The surface this binder covers is mostly helical, with a hydrophobic patch of leucine, methionine and tryptophan side chains bordered by charged residues and polar loops. It belongs to the HTH-type transcriptional repressor of iron proteins A, from Pseudomonadota.

Target sequence: MENLHLPVSQDARIRQLMEQMLAEPANKRTQAQWAQHIGMSTRSLSRTLQQQLGMSFGHWRRQLHVMLALQRLTQGVSVQSVALDLGYESASGFVTMFRKAVGKPPARYLAEKAAGGPLPSAPIAM

The binder is an antibody Fv that starts as: VH: QVQLVQSGGEVKKPGASVKVSCKASGYTFIAGFDSWVRQAPGQGLEWMGWIHSIVTWQKYAQKVQGRVSMTIDTHTSTANMELRSLRSDDTAVYYCAKKIRFSNSGGGRLYMLVWGQGTTVTVSS VL: DVVMTQSPLSLPVTLGQPASISCRSSQSLDSPYFYDSPSWFQQRPGQSPRRLIYKDSNRSSGVPDRFSGSGSGTDFTLKISRVEAEDVGVYYCMQFLSMILTFGGGTKVEIK

Predicted starting complex, target first:
Amino acid sequence: MENLHLPVSQDARIRQLMEQMLAEPANKRTQAQWAQHIGMSTRSLSRTLQQQLGMSFGHWRRQLHVMLALQRLTQGVSVQSVALDLGYESASGFVTMFRKAVGKPPARYLAEKAAGGPLPSAPIAM
Amino acid sequence: QVQLVQSGGEVKKPGASVKVSCKASGYTFIAGFDSWVRQAPGQGLEWMGWIHSIVTWQKYAQKVQGRVSMTIDTHTSTANMELRSLRSDDTAVYYCAKKIRFSNSGGGRLYMLVWGQGTTVTVSS
Amino acid sequence: DVVMTQSPLSLPVTLGQPASISCRSSQSLDSPYFYDSPSWFQQRPGQSPRRLIYKDSNRSSGVPDRFSGSGSGTDFTLKISRVEAEDVGVYYCMQFLSMILTFGGGTKVEIK
């Protein structure tokens, strides 16, 4: 399956931001609000993340959400509950994020994992 | 009705190690944040560290950095804290705490800490 | 790190009378995002801590309405409107701002 990695910044202010997002994954602060919160410009935050991690802020945040979602989904938590736990207004918004990040919707991902093989042998419902 | 059940008390000599376990029961295990806190006799509560099993990050209090290891076994729903090179001032009750989610009557999803019953570790010559 | 300073350390009270406990943090705890900060805990002798108040003023389920929390920013108060015998124990304030739990030194409530 997909090999996800969540890197951490060596910058102490950004590391604190990352730990706070982990503590409250439903936090709706924008990148600009986060930058202000940790005493950085938005441009400086973007540059440091790109230099240290090769990721944008949005990419890193989606990676965090996907990792948290996958664990809950494989334990049988509904897509709607996971979406709410991560701060999405609806299951639809979460599914859109998940598909963009993973390349397939949650229902298909779970069906492929349950089948135990590299490809499903039956149609996957969404 | 979430319960955290910790392993039994132990008596150790200085220089030994102790491993305290904390098993979650009464709900389906949902991997995530676990924290450890200790309380020396007649003292207040002291945070020791946290571990997050999903992102595999941990952070330890400076006082125990280098001597402590925290792990989570998601198969058994058990968190473990190991403290090495024990000293007499490590004598304490050790608590695990787990952040869990719940829904309130307002329809929002909220989090709270649930605490284990505590494990007494006595370090004496 | 956030330092939580709690007062008084010892609080002898008469049954049926009010009690008040103060906590001050070294940083503002105002945040719409951290649910358990600040919180108030009760620890009865020989027991694990029990959450009474979360996010400054919200009572946990099953906590009697004689317990109330108030405050904002850096200054927080726990009040017991009418102390009962079962309220004996040590009370702690706590913050959970960056996944680090920081506690006040505790307030021992006793019946005099």
């Amino acid at each position: 399956m997909e090999n996800l990695h969540l890197p951490v910044s060596q910058d102490a202010r950004i590391r604190q931001l990352m730990e706070q997002m982990l503590a409250e994954p439903a936090n709706k602060r924008t990148q600009a609000q986060w930058a202000q919160h940790i005493g950085m410009s938005t441009r400086s935050l973007s540059r440091t993340l790109q230099q240290q991690l090769g990721m944008s802020f949005g990419h890193w945040r989606r990676q965090l959400h996907v990792m948290l979602a996958l664990q809950r989904l494989t334990q049988g938590v509904s897509v709607q509950s996971v979406a709410l736990d991560l701060g999405y207004e609806s299951a639809s918004g979460f599914v859109t994020m998940f598909r963009k990040a993973v390349g397939k919707p949650p229902a298909r991902y779970l069906a492929e994992k349950a089948a135990g093989g590299p490809l499903p042998s039956a149609p996957i419902a969404m | 009705q979430v319960q955290l059940v910790q392993s039994g008390g132990e008596v150790k000599k200085p220089g030994a190690s102790v491993k305290v376990s904390c098993k979650a029961s009464g709900y389906t295990f949902i991997a995530g944040f676990d924290s450890w806190v200790r309380q020396a006799p007649g003292q207040g509560l002291e945070w020791m560290g946290w571990i997050h099993s999903i992102v595999t990050w941990q952070k330890y209090a400076q006082k125990v950095q280098g001597r402590v290891s925290m792990t989570i076994d998601t198969h058994t729903s058990t968190a473990n804290m190991e403290l090495r090179s024990l000293r007499s001032d490590d004598t304490a009750v050790y608590y695990c705490a787990k952040k869990i989610r719940f829904s309130n009557s307002g329809g929002g999803r909220l989090y709270m800490l649930v605490w284990g019953q505590g494990t007494t570790v006595t370090v004496s010559s | 790190d956030v330092v939580m300073t709690q007062s008084p350390l010892s609080l002898p009270v008469t049954l049926g009378q009010p009690a008040s406990i103060s906590c001050r943090s070294s940083q503002s705890l105002d945040s719409p995002y951290f649910y358990d900060s600040p919180s108030w805990f009760q620890q009865r002798p020989g027991q694990s801590p029990r959450r009474l108040i979360y996010k400054d003023s919200n009572r946990s389920s099953g906590v009697p309405d004689r317990f109330s929390g108030s405050g904002s920013g850096t200054d927080f108060t726990l009040k017991i409107s009418r102390v009962e015998a079962e309220d004996v124990g040590v009370y702690y304030c706590m913050q959970f701002l960056s996944m680090i739990l920081t506690f006040g030194g505790g307030t021992k409530v006793e019946i005099k």

Every structure and binding outcome here is computed, not measured. Numbering runs sequentially along each chain, without an antibody scheme. Binder residues are marked heavy-chain or light-chain, and unmarked residues are the target's.

At the start, CDR-H2 covers the hydrophobic patch around Leu22, CDR-H3 reaches Asp85, and CDR-L1 lies along the loop from Glu24 to Arg29. Each candidate is built from the baseline, the best design so far.

## Candidate 1

Consider heavy-chain arginine 109 to tyrosine, in CDR-H3. Relative to the baseline, predicted affinity is neither raised nor lowered. The arginine only grazes Leu84 and Asp85, whereas the tyrosine rests against Asp85 and hydrogen-bonds to Ser81. Added contacts need not bring a net gain, and the swap is dropped.

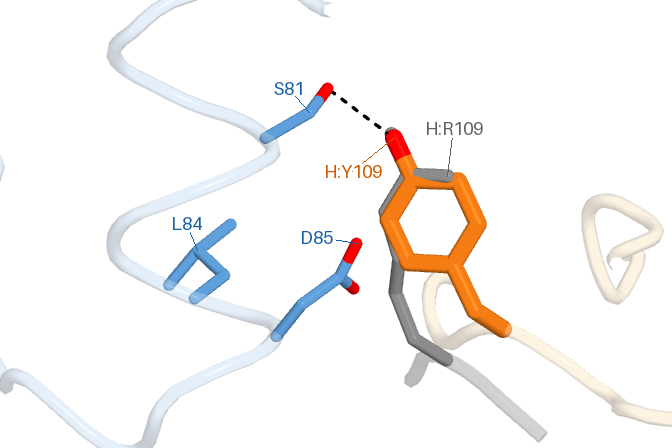
Heavy-chain arginine 109 (gray) to tyrosine (orange), with target Ser81, Leu84 and Asp85 in blue. Throughout, dashed lines are the polar contacts of just the one model drawn; the discussion ignores those that don't recur across predictions.

## Candidate 2

This variant combines heavy-chain alanine 31 to asparagine, heavy-chain isoleucine 54 to valine and light-chain phenylalanine 34 to tyrosine. Against the target, it is predicted to perform better than the baseline.

Light-chain Phe34 lies against Gln20 and Glu24; the tyrosine lies against Ala23 and Glu24 and hydrogen-bonds to the backbone of both. Heavy-chain Asn31 also bonds to the Ala23 backbone, where the alanine merely brushes Gln71 and Gln75. Heavy-chain Val54 keeps the isoleucine's contacts with Met67, Leu68 and Gln71. Satisfying exposed backbone groups plausibly helps, though no swap is isolated. All three carry forward.

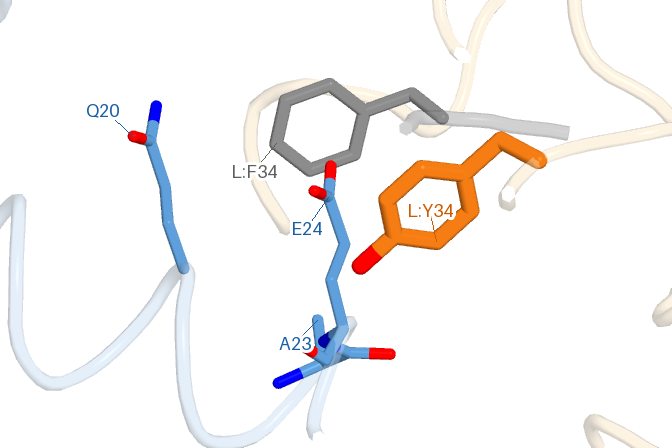
Light-chain phenylalanine 34 to tyrosine, with target Gln20, Ala23 and Glu24.

## Candidate 3

Relative to the baseline, light-chain serine 31 to aspartate makes the modelled interaction stronger. The serine hardly reaches Glu24, while the aspartate forms a salt bridge with Arg29. Nearby contacts rearrange: CDR-L3 gains a hold on Gln20, and CDR-L1 loses hydrogen bonds to the Ala23 and Lys28 backbones. Pairing opposite charges is the likely benefit, and the swap is kept.

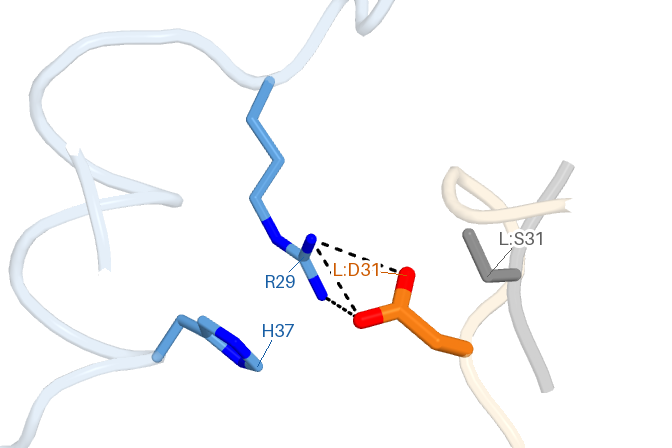
Light-chain serine 31 to aspartate, with the old binder laid onto the new pose near target Arg29 and His37.

## Candidate 4

Consider heavy-chain arginine 101 to tyrosine, heavy-chain arginine 109 to serine and light-chain tyrosine 33 to phenylalanine. Predicted affinity falls far below the baseline.

Heavy-chain Tyr101 gives up the salt bridge to Asp85, although it still touches that residue and hydrogen-bonds to Arg72. Heavy-chain Arg109 pairs with Glu24 in this baseline, and the serine has no steady partner. Light-chain Phe33 lets go of Asn27, Lys28 and Arg29, and the pose shifts. Any of these losses could contribute.

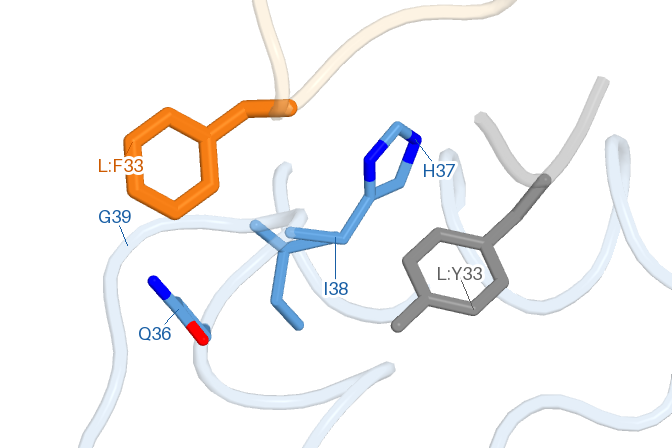
Light-chain tyrosine 33 to phenylalanine, with the old binder laid onto the new pose near target Gln36, His37, Ile38 and Gly39.

## Candidate 5

The variant with heavy-chain threonine 28 to isoleucine, phenylalanine 33 to serine and tyrosine 111 to leucine is predicted to perform worse than the baseline. Heavy-chain Ile28 exchanges a faint touch on Val77 for packing against Gln75. However, two heavy-chain rings disappear: Phe33 from Leu22 and Ala23, and Tyr111 from Glu24. Neither replacement holds a contact, so lost packing may outweigh the gain.

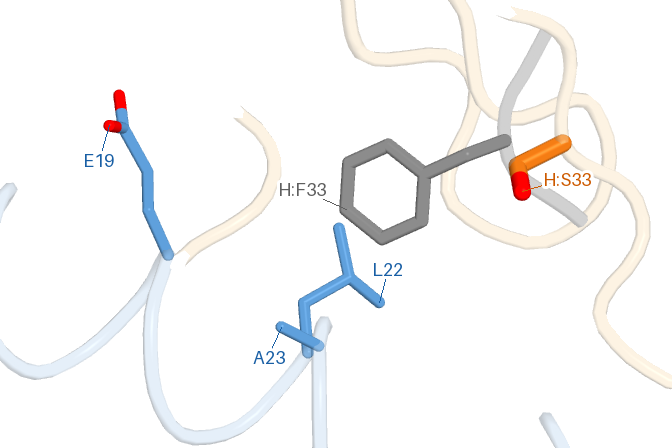
Heavy-chain phenylalanine 33 to serine, with target Glu19, Leu22 and Ala23.

## Candidate 6

Together, heavy-chain phenylalanine 29 to tyrosine, valine 54 to threonine and tryptophan 57 to phenylalanine make the computed interaction weaker than the baseline's.

Heavy-chain Tyr29 turns glancing contacts into packing against Arg72, Gln75 and Val77. Heavy-chain Thr54 stays on Met67 and Leu68 and hydrogen-bonds to Gln71. Heavy-chain Phe57, smaller than tryptophan and lacking its ring NH, loses Leu6, Trp60 and a hydrogen bond to the Leu6 backbone. Poorer coverage of the hydrophobic patch is one possible cause.

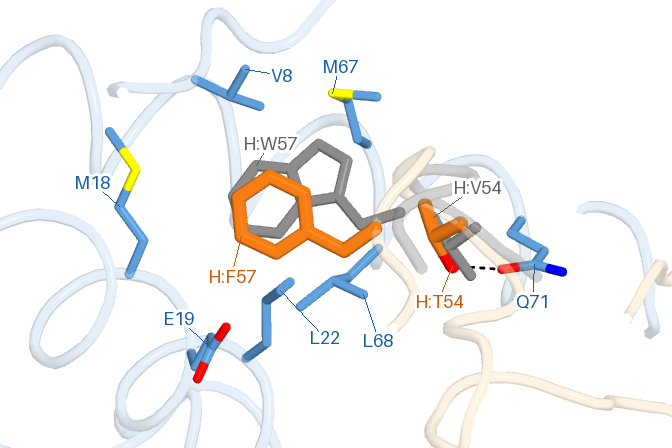
Heavy-chain tryptophan 57 to phenylalanine and valine 54 to threonine, with target Val8, Met18, Leu22, Met67, Leu68 and Gln71.

## Candidate 7

Consider heavy-chain arginine 101 to glutamine, heavy-chain glycine 107 to glutamine and light-chain leucine 97 to methionine. Predicted affinity is about level with the baseline, which stays.

Heavy-chain Gln101 loses the Asp85 salt bridge, suggesting that this pair is dispensable. Heavy-chain position 107 goes from brushing Leu84 to no lasting contact. Light-chain Met97 retains the hydrogen bond to Gln20, which uses the binder's backbone and so can survive a side-chain change.

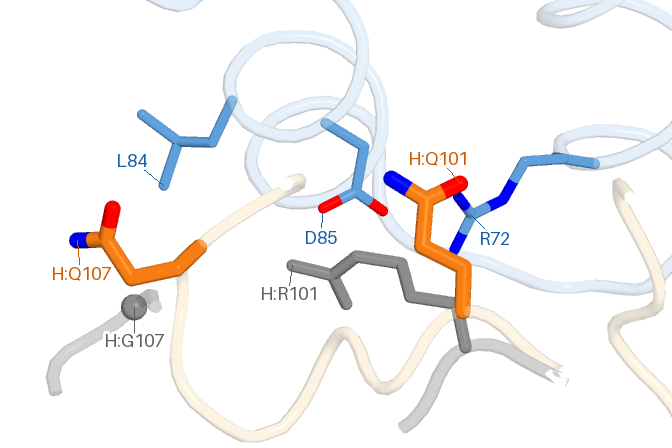
Heavy-chain arginine 101 and glycine 107, each to glutamine, with target Arg72, Leu84 and Asp85.

## Candidate 8

Against the target, the heavy-chain phenylalanine 102 to histidine variant is modelled as on par with the baseline. Neither ring at this CDR-H3 position engages the target steadily, which may explain the indifference. Elsewhere, heavy-chain Trp57 loses its hydrogen bond to Leu6 without evident cost. The baseline is unchanged.

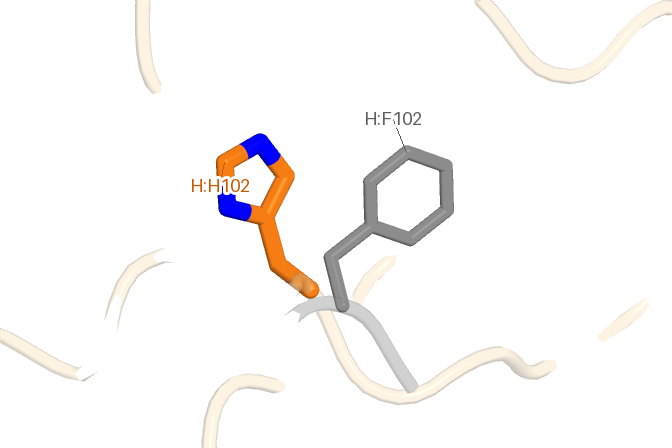
Heavy-chain phenylalanine 102 to histidine, with no target residue near enough to draw.

## Candidate 9

Relative to the baseline, heavy-chain arginine 109 to glutamine, heavy-chain tyrosine 111 to arginine and light-chain leucine 97 to isoleucine make the predicted interaction neither stronger nor weaker.

Glu24 loses its salt bridge with heavy-chain Arg109 but gains one with heavy-chain Arg111, in place of the tyrosine's packing. One positive charge may simply stand in for another. Light-chain Ile97 preserves the backbone bond to Gln20. These swaps are not kept.

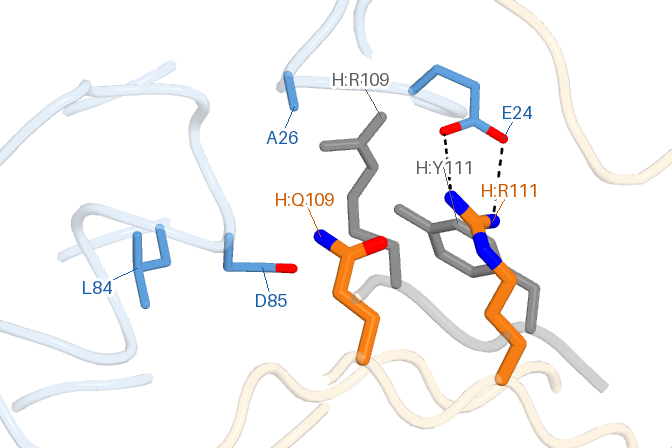
Heavy-chain arginine 109 to glutamine and tyrosine 111 to arginine, with target Glu24, Ala26, Leu84 and Asp85.

## Candidate 10

Consider heavy-chain phenylalanine 33 to tyrosine, heavy-chain arginine 109 to tyrosine and light-chain tyrosine 35 to phenylalanine. Relative to the baseline, computed affinity is sharply lowered.

Heavy-chain Tyr33 fails to hold Leu22 and Ala23, perhaps because a hydroxyl suits that nonpolar spot poorly. Heavy-chain Tyr109 abandons the Glu24 salt bridge to lean on Leu84, and light-chain Phe35 only skims Glu24, where the tyrosine packs. Two regions loosen at once, so the cause cannot be assigned.

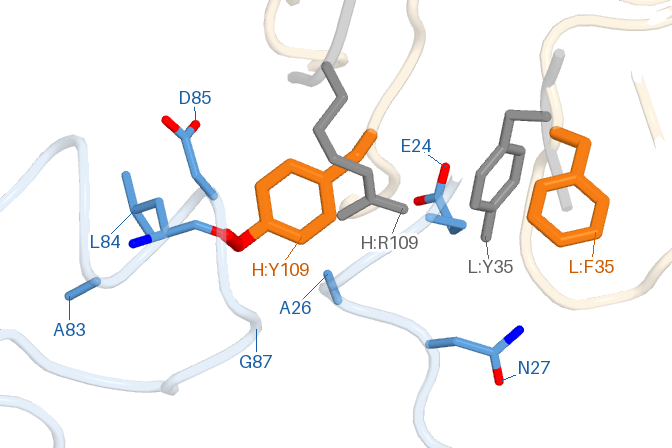
Heavy-chain arginine 109 to tyrosine and light-chain tyrosine 35 to phenylalanine, with target Glu24, Ala26, Leu84 and Asp85.

## Candidate 11

With heavy-chain tyrosine 27 to glycine, heavy-chain phenylalanine 33 to leucine and light-chain tyrosine 33 to leucine, the binder is expected to perform worse than the baseline.

Heavy-chain Gly27 gives up only a faint touch on Gln75. Heavy-chain Leu33 loses Leu22 and Ala23, hinting that hydrophobicity alone is insufficient there. Light-chain Leu33 keeps Arg29, adding a backbone hydrogen bond, but releases Asn27 and Lys28. The pose also shifts, and CDR-L3 loses contacts with Gln20.

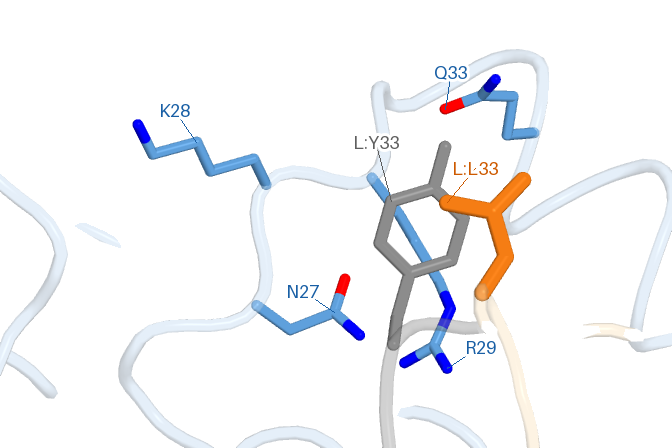
Light-chain tyrosine 33 to leucine, with target Asn27, Lys28, Arg29 and Gln33.

## Candidate 12

Relative to the baseline, light-chain tyrosine 33 to lysine makes the predicted interaction much weaker. The tyrosine spans Asn27, Lys28 and Arg29, whereas the lysine finds no stable contact. Light-chain Met99 also slips off Glu19 and Gln20. This single swap isolates the position: losing the ring probably costs packing, and the target's lysine and arginine may repel the added positive charge.

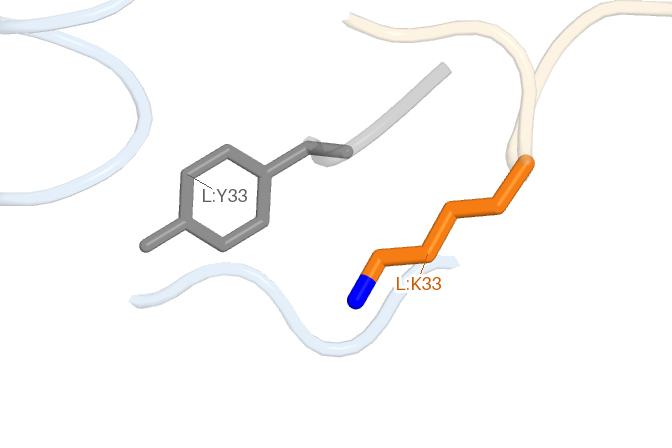
Light-chain tyrosine 33 to lysine, with the old binder laid onto the new pose and no target residue near enough to draw.

## Candidate 13

Consider heavy-chain phenylalanine 33 to tryptophan, heavy-chain phenylalanine 102 to histidine and light-chain tyrosine 35 to histidine. Relative to the baseline, predicted affinity is raised, and all three carry forward.

Heavy-chain Trp33 keeps Leu22 and Ala23 under a broader ring. Heavy-chain His102 still has no steady partner, and light-chain His35 loosens the contact with Glu24. The pose shifts: heavy-chain Phe29 settles on Gln75, and the heavy-chain Ile30 backbone bonds to Gln71 and Gln75, while heavy-chain Trp57 loses its bond to Leu6. The new tryptophan is a plausible contributor, since heavy-chain His102 alone is neutral, but its effect cannot be separated from those of its companions.

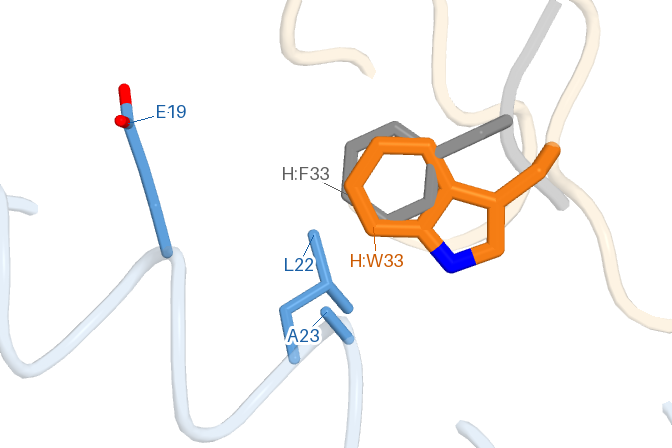
Heavy-chain phenylalanine 33 to tryptophan, with target Glu19, Leu22 and Ala23.

## Candidate 14

Against the target, the heavy-chain tryptophan 57 to valine variant is predicted to perform worse than the baseline. The tryptophan touches Leu6, Val8, Met18, Glu19, Leu22 and Trp60; the valine scarcely reaches Val8, Arg15 and Leu22. CDR-H3 also loses hydrogen bonds to Ser78 and Ser81. As with phenylalanine here, a smaller side chain appears to leave the patch underfilled.

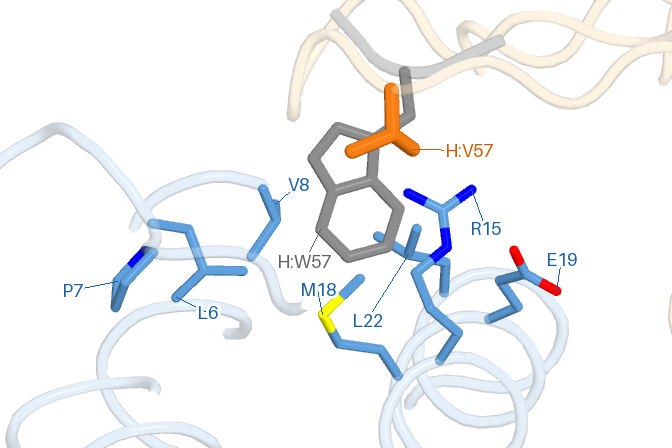
Heavy-chain tryptophan 57 to valine, with target Leu6, Val8, Arg15, Met18, Glu19 and Leu22.

## Candidate 15

On its own, light-chain tyrosine 33 to leucine makes the modelled interaction weaker than the baseline's. The leucine keeps Asn27 and Arg29, loses Lys28, and adds Glu24 and Trp34. Meanwhile, CDR-H3 trades hydrogen bonds to Ser78 for others to Arg72 and Asp85. These mixed changes do not clearly explain the decline.

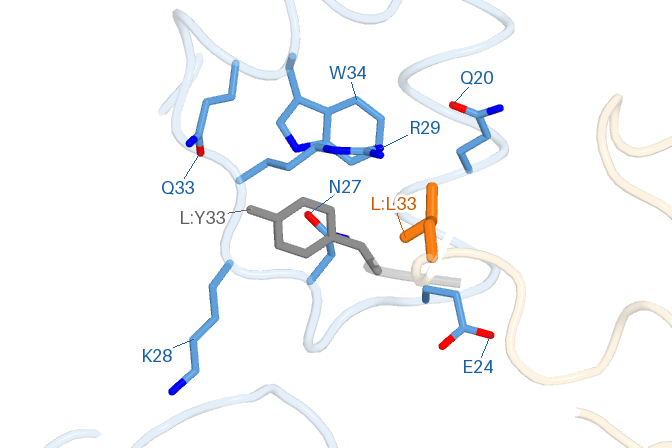
Light-chain tyrosine 33 to leucine, with target Glu24, Asn27, Lys28, Arg29 and Trp34.

## Candidate 16

Consider heavy-chain histidine 52 to isoleucine, glycine 108 to glutamate and tyrosine 111 to glycine. Predicted affinity drops far below the baseline. Beforehand, heavy-chain His52 rests on Leu22, while heavy-chain Tyr111 packs against Asp85 and heavy-chain Gly108 grazes it. The variant cannot be placed reliably on the target, so its contacts are unknown. Lost ring packing and repulsion from Asp85 are only conjectures.

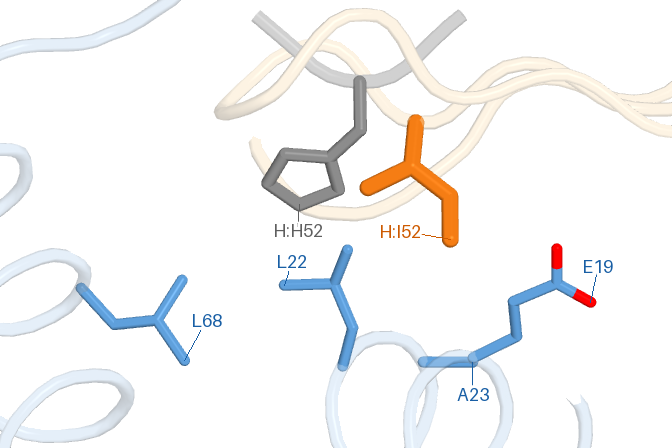
Heavy-chain histidine 52 to isoleucine, with target Glu19, Leu22, Ala23 and Leu68.

## What the target asks of a binder

The best design overall is candidate 13, which also inherits the swaps of candidates 2 and 3. It is predicted to bind far better than the start, with a confidently modelled interface.

Final sequence: VH: QVQLVQSGGEVKKPGASVKVSCKASGYTFINGWDSWVRQAPGQGLEWMGWIHSVVTWQKYAQKVQGRVSMTIDTHTSTANMELRSLRSDDTAVYYCAKKIRHSNSGGGRLYMLVWGQGTTVTVSS VL: DVVMTQSPLSLPVTLGQPASISCRSSQSLDDPYYHDSPSWFQQRPGQSPRRLIYKDSNRSSGVPDRFSGSGSGTDFTLKISRVEAEDVGVYYCMQFLSMILTFGGGTKVEIK

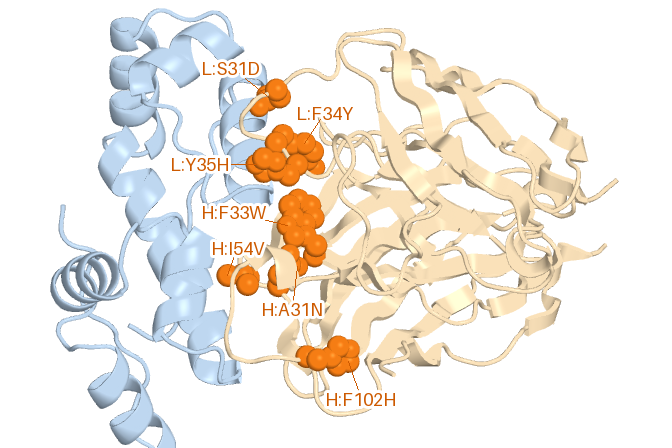
The whole final complex, with the target pale blue, the binder pale orange and side chains that differ from the start as orange spheres.

The predictions favor large aromatic side chains over the hydrophobic patch: tryptophan at heavy-chain 57, reaching from Leu6 to Trp60, and tryptophan or phenylalanine at heavy-chain 33, over Leu22 and Ala23. Around them, heavy-chain His52 touches Leu22, heavy-chain Val54 covers Met67 and Leu68, and heavy-chain Lys59 pairs with Glu19, though none is tested alone.

Along the polar loop, they favor tyrosine at light-chain 33 and aspartate at light-chain 31, opposite Arg29. Tyrosine at light-chain 34 has support only as part of a group. Heavy-chain 102 and light-chain 97 appear tolerant, and the Asp85 salt bridge seems optional.

The predictions argue against shrinking heavy-chain Trp57 or replacing light-chain Tyr33, particularly with a positive charge. Serine, leucine and tyrosine at heavy-chain 33 also look best avoided: each loses the contact with Leu22 and Ala23, although each comes alongside other swaps.